# Mutations in a minibinder against a bacterial ABM domain-containing protein

Target, a bacterial ABM domain-containing protein: MFARVRITSGVPEKIDDGIRHFRENVVASYKDVAGFKGAYLLVNRKNGKVVGITLWDAEDNMRATEKASEQLRAAGSQVVSGTTPPPEEYEVVVQP

Starting binder: SNNPYLSREERVEIILFFLPILYAQLGSVEEAARKLKKRAPKEYVREAAEIFEKHGGKDDYLP

Structure prediction before any mutation:
Amino acid sequence: MFARVRITSGVPEKIDDGIRHFRENVVASYKDVAGFKGAYLLVNRKNGKVVGITLWDAEDNMRATEKASEQLRAAGSQVVSGTTPPPEEYEVVVQP
Amino acid sequence: SNNPYLSREERVEIILFFLPILYAQLGSVEEAARKLKKRAPKEYVREAAEIFEKHGGKDDYLP
């Protein structure tokens, strides 16, 4: 299992807008893509930091969504008035 | 009505990024569009499908 991780530094007051964007646009876009296994959105309400995690059954399926994921990131950064460094990609080696 | 977080154009553009992925997996623009219509407004999916078909079923409209 593989994960794409994006960390966005946004405005704390806009975090709820970012959560709505993730639920309505990000997760909804991935649900019918083969290889998608789920997602997490982590938030720190004190500093406006948001961590988006998408999970994939294979590395090739994760990489096939790279351009689409960048489009969703650009929209999400605008929603929270934030900036997002390049994503990091990981193999999931422990999953309880 | 407009999504206050995303413009109509931004929502159509997101669909345009996912259409080629679903087309590659399903082999049909009609099947890809049908799946997208379950989760996005039908008019935006139709607009994106028209653009995708005008490009010959290729993603050469992407950066």

All structures and changes in binding were computed rather than measured.

## Round 1

When introduced into the starting binder, Glu10→Asp and Phe17→Asn had little effect on predicted binding. In the binder's first helix, Phe17 had packed against target Lys67, Ala68 and Gln71. Asparagine kept the Ala68 contact and hydrogen-bonded to Gln71, perhaps offsetting the lost packing, while residue 10 only grazed the target in either form. The starting binder remained the working design.

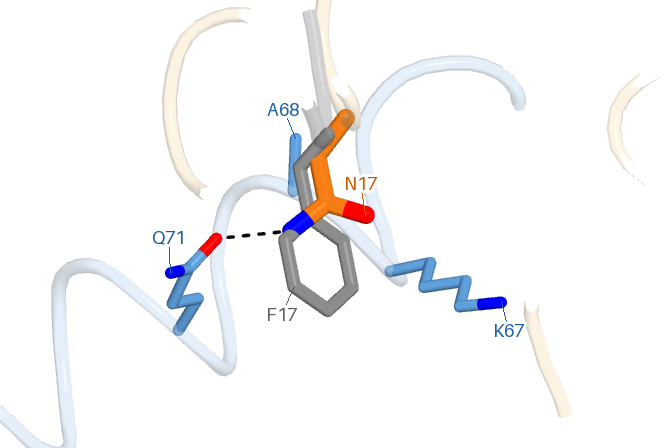
Phe17→Asn near target Lys67, Ala68 and Gln71, with the old side chain gray, the new one orange and target residues blue. In every panel, a dashed line is a polar contact in that particular model; only those that persist from model to model count as bonds in the text.

## Round 2

In silico, the affinity of the Phe17→Trp and Arg39→Met variant declined relative to the working design. The complex could not be modelled reliably. Methionine could not have kept the salt bridge from Arg39, in the binder's second helix, to target Asp32, and tryptophan may have been too bulky. Neither effect was isolated, and both mutations were dropped.

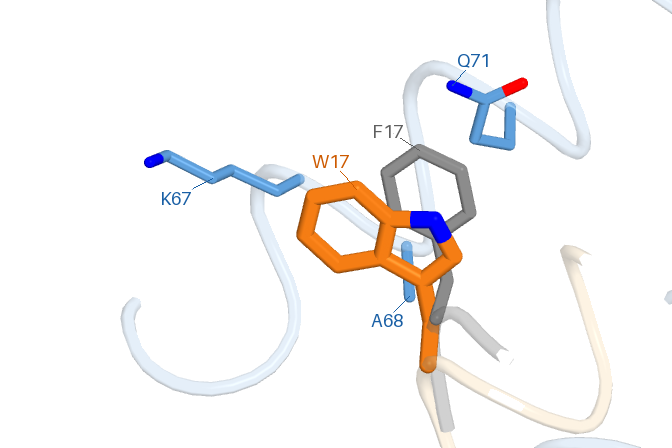
Phe17→Trp near target Lys67, Ala68 and Gln71.

## Round 3

The binder carrying Glu10→Gln and Glu47→Thr outperformed the working design in predicted binding. Where Glu10 had only brushed target Gln78, the neutral amide of Gln10 formed a hydrogen bond, as did the backbone of binder Tyr5. Residue 47, in the binder's third helix, made no stable target contact before or after. The mutations were not tested separately, and both were carried forward.

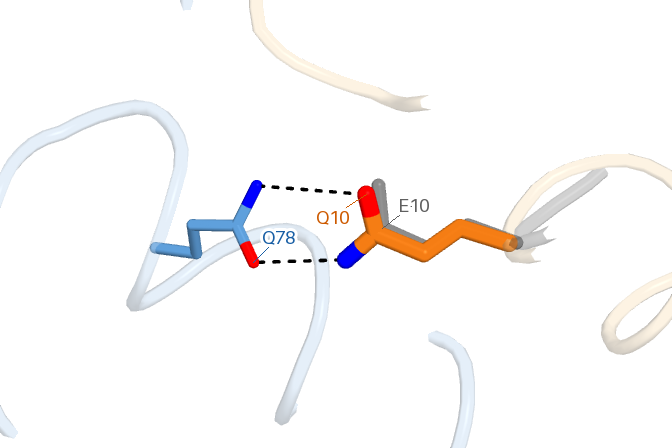
Glu10→Gln near target Gln78.

## Round 4

For the binder in complex with the target, Arg11→Leu with Phe17→Val was predicted to be roughly affinity-neutral. Arg11, in the first helix, had no stable target contact to lose, and leucine only grazed target Asn25. Valine still packed against target Ala68 and Gln71 but left Lys67, which gained a possibly compensating salt bridge to binder Asp59. Neither mutation was kept.

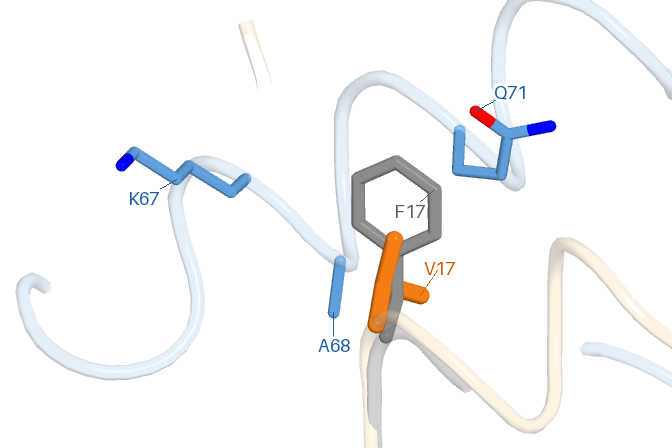
Phe17→Val near target Lys67, Ala68 and Gln71.

## Round 5

Against the target, Phe18→Ile made for a worse binder in the prediction. The ring had projected from the first helix into a largely nonpolar patch formed by target Ser29, Tyr30, Val33, Ala68 and Leu72. Isoleucine may have filled it less well, but the variant's placement was too uncertain to tell. Phe18 was retained.

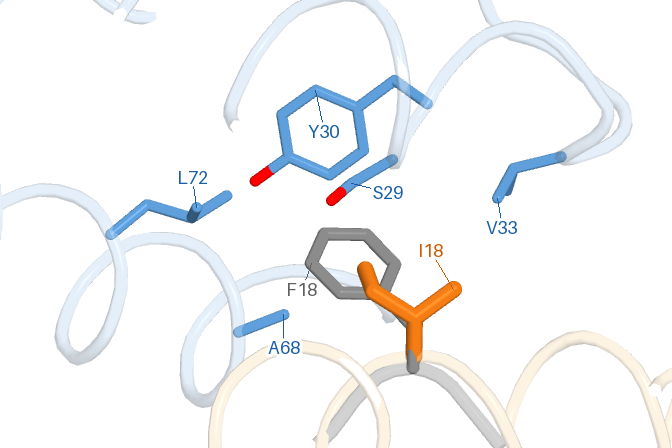
Phe18→Ile near target Ser29, Tyr30, Val33, Ala68 and Leu72.

## Round 6

Pro4→Ser produced tighter predicted binding. In the binder's N-terminal loop, proline had scarcely reached target Arg20. Serine packed against and hydrogen-bonded to target Asp17, taking over from binder Tyr5, and its backbone hydrogen-bonded to Arg20. A hydroxyl and a freer backbone plausibly suited this charged patch. The mutation joined the working design.

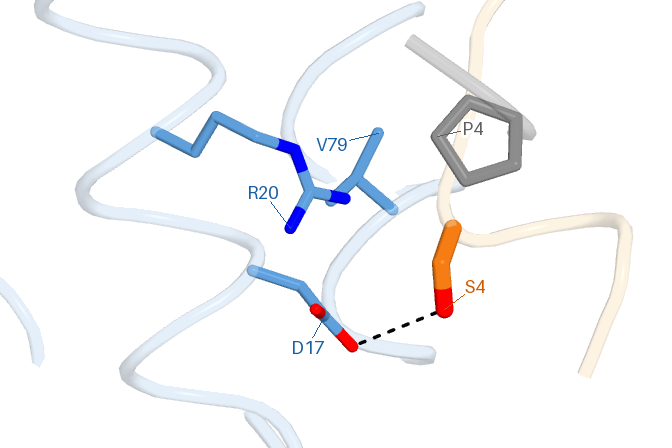
Pro4→Ser near target Asp17, Arg20 and Val79, with the old binder laid onto the new pose.

## Round 7

When introduced into this binder, Ala40→Phe greatly improved predicted binding. Alanine, in the loop after the second helix, had made no lasting target contact, whereas the larger ring reached target Asn25 and Ala28, probably burying more surface. The N-terminal loop also changed partners: binder Tyr5 gained packing against target His21 and Val79 and a hydrogen bond to Glu24, while binder Ser4 lost some of its contacts. Phe40 was carried forward.

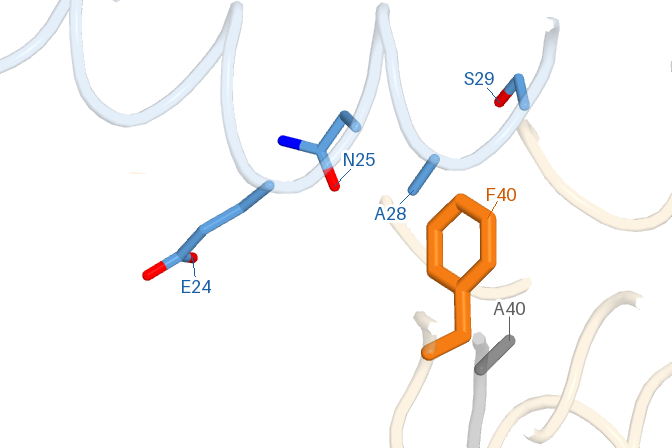
Ala40→Phe near target Glu24, Asn25, Ala28 and Ser29.

## Round 8

In silico, the Pro20→Ala and Tyr61→Phe variant's affinity fell below that of the working design. Neither position, in the first helix and C-terminal loop respectively, steadily touched the target before or after. The effect was probably indirect: binder Arg11 lost hydrogen bonds it had by now formed with target Asn25 and the Glu24 backbone, and binder Ile14 lost its packing against Asn25. Both mutations were discarded.

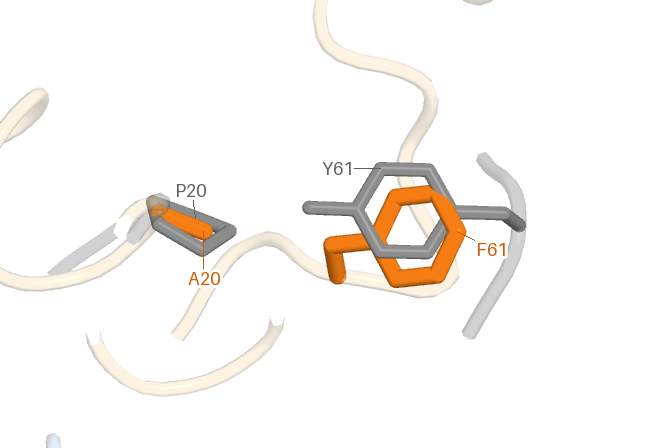
Pro20→Ala and Tyr61→Phe, with the old binder laid onto the new pose and no target residue close enough to draw.

## Round 9

The binder carrying Glu13→Gln and Phe17→His roughly matched the working design in predicted binding. Residue 13, in the first helix, largely withdrew from target Gln71. Histidine lost the packing against target Lys67 but kept Ala68 and Gln71, adding a hydrogen bond to the latter, and the backbone of binder Leu62 bonded to Lys67. These exchanges apparently balanced, and the working design was unchanged.

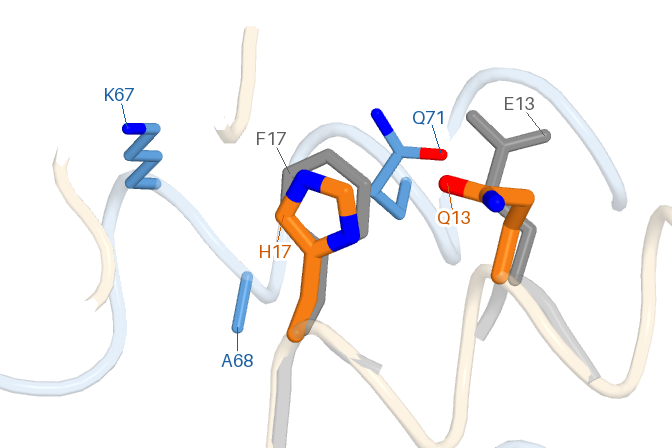
Glu13→Gln and Phe17→His near target Lys67, Ala68 and Gln71.

## Round 10

In the modelled complex, Phe18→Tyr with Leu36→Val was a strongly affinity-reducing change. No dependable binding arrangement emerged. The tyrosine hydroxyl may have been poorly accommodated near target Tyr30 and Leu72. Binder Leu36 had only grazed target Ala28, but valine, a poorer helix former, could have unsettled the second helix. The cause remained unresolved, and neither mutation was kept.

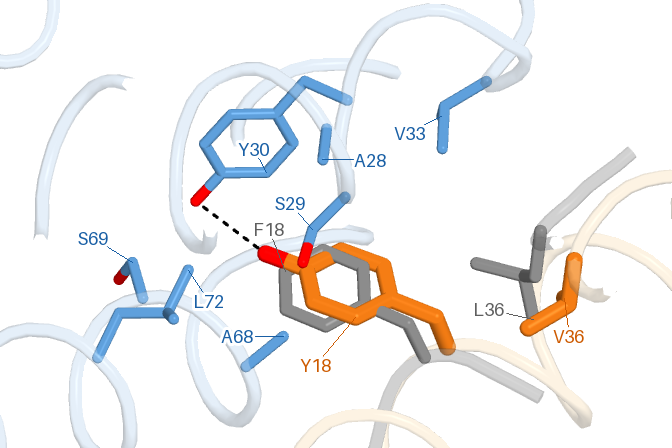
Phe18→Tyr and Leu36→Val near target Ala28, Ser29, Tyr30, Val33, Ala68 and Leu72.

## Round 11

Against the target, Arg11→Thr and Phe17→Asn made for a far worse predicted binder. Arg11 had formed a salt bridge with target Glu24 and hydrogen bonds to its backbone and to Asn25. The short threonine kept none of these, and binder Tyr5 also lost its bond to Glu24. Asn17 still packed against target Ala68 and Gln71, though not Lys67. Its tolerance in round 1 pointed toward position 11, without isolating the cause. Both mutations were dropped.

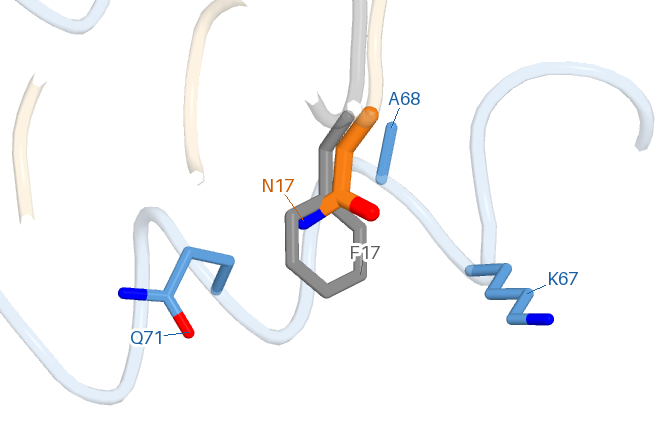
Phe17→Asn near target Lys67, Ala68 and Gln71.

## Round 12

Ile14→Val with Phe17→Tyr produced weaker predicted binding. In the first helix, Ile14 had spanned target Asn25 and Leu72, but the shorter valine reached only Leu72. Tyrosine preserved the ring's packing against target Lys67, Ala68 and Gln71. Lost reach at position 14 was a plausible cause, although a cost from the added hydroxyl could not be excluded. The pair was not adopted.

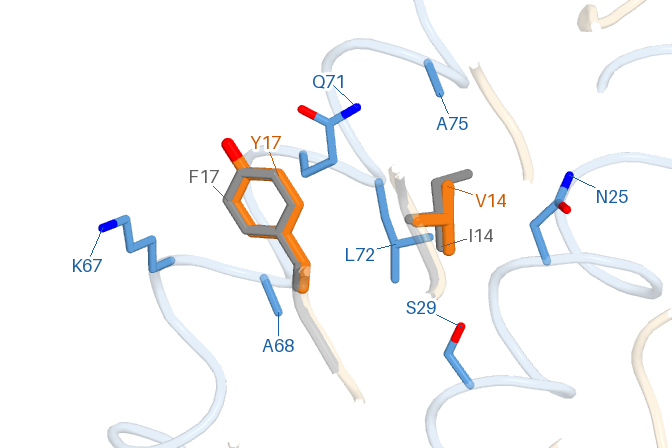
Ile14→Val and Phe17→Tyr near target Asn25, Lys67, Ala68, Gln71 and Leu72.

## Round 13

When introduced alone, Arg11→Leu severely impaired predicted binding. Leucine, with neither charge nor side-chain hydrogen-bond donors, lost target Glu24 and merely brushed Asn25. Binder Tyr5 also let go of target His21, Glu24 and Val79, bonding to Arg20 instead. The same mutation had been tolerated within the round 4 pair, probably because Arg11 was not yet engaged. Arginine was retained.

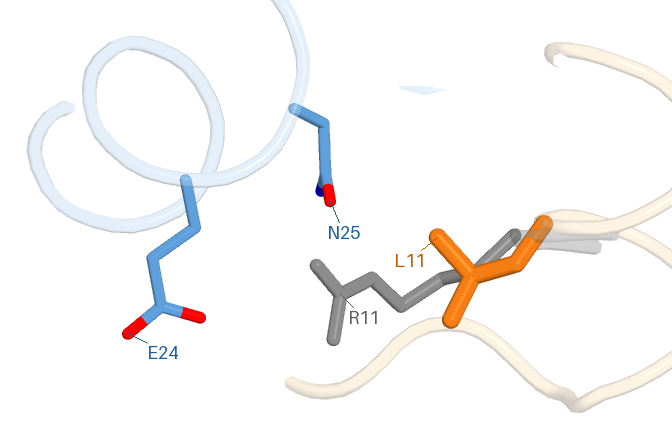
Arg11→Leu near target Glu24 and Asn25.

## Round 14

In silico, the Phe18→Leu variant's affinity declined sharply relative to the working design. Leucine kept contact with target Ser29 but lost Tyr30, Ala68 and Leu72, and binder Tyr5 and Leu6 also lost contacts. Hydrophobicity alone was apparently insufficient at this site, and the mutation was discarded.

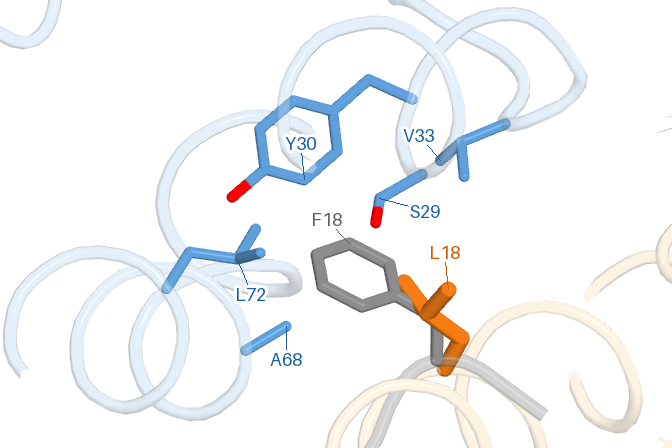
Phe18→Leu near target Ser29, Tyr30, Val33, Ala68 and Leu72.

## Round 15

The binder carrying Phe18→Ile was about level with the working design in predicted binding. Isoleucine gave up target Ala68 and Leu72 but packed against Ser29, Tyr30 and Val33, so its branching may have fitted better than leucine's. The mutation had been unfavorable in round 5, and the interface gained since then perhaps cushioned it. Phe18 stayed.

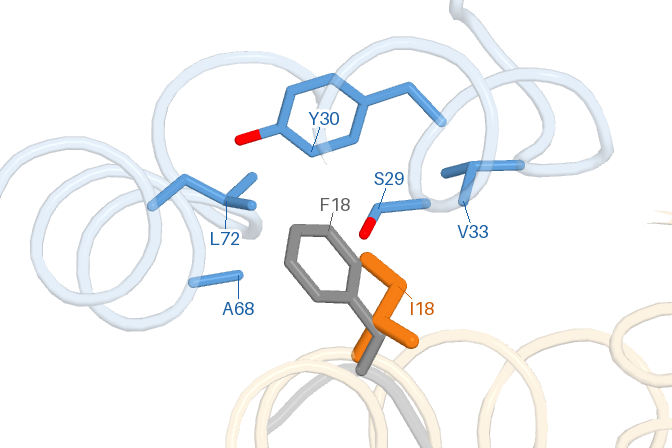
Phe18→Ile near target Ser29, Tyr30, Val33, Ala68 and Leu72.

## Round 16

In the modelled complex, Pro63→Glu was an essentially affinity-neutral change. The binder's last residue lost its backbone hydrogen bond to target Lys67, and glutamate only skimmed that lysine without forming a salt bridge. This terminal contact probably contributed little. The mutation was not kept.

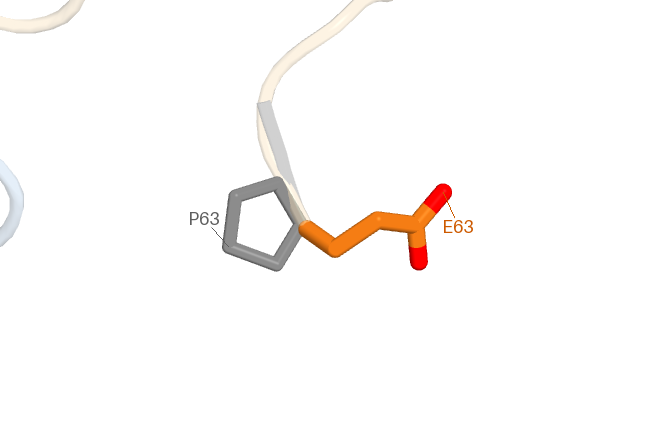
Pro63→Glu, with no target residue close enough to draw.

## The final design and what the predictions favored

The best design carried Pro4→Ser, Glu10→Gln, Ala40→Phe and Glu47→Thr, and its predicted binding was far better than the starting binder's.

Final binder: SNNSYLSREQRVEIILFFLPILYAQLGSVEEAARKLKKRFPKEYVRTAAEIFEKHGGKDDYLP

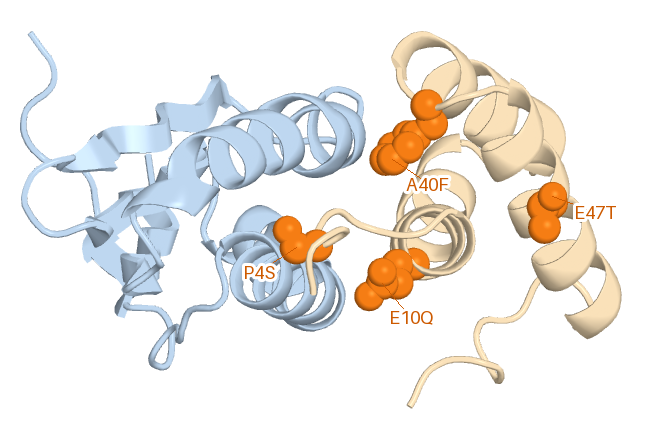
The final complex, with the target pale blue, the binder pale orange and side chains that differ from the start as orange spheres.

The predictions favored a nonpolar face on the binder's first helix, with Phe18 against target Ser29, Tyr30, Ala68 and Leu72, and Ile14 spanning target Asn25 and Leu72. Binder Ile21 and Leu22, which were never varied, covered target Val33. An aromatic ring at binder position 40 extended the packing across target Asn25 and Ala28.

Around this core, they favored matched polar groups on the binder: a long, positive Arg11 for target Glu24 and Asn25, a small, polar Ser4 and, less certainly, Gln10 for target Gln78 and Arg39 for target Asp32. In the later designs, contact between binder Tyr5 and target Glu24 accompanied stronger predicted binding. Binder position 63 accepted glutamate, and position 17 accepted asparagine, valine or histidine within roughly neutral pairs.

The predictions argued against leucine at binder position 18 and against removing Arg11 once it was engaged, while isoleucine at 18 was at best neutral. Tyrosine at 18, larger rings at 17, valine at 14 or 36, methionine at 39, and Pro20→Ala with Tyr61→Phe also appeared in weaker predicted binders, although each was tested only as part of a pair.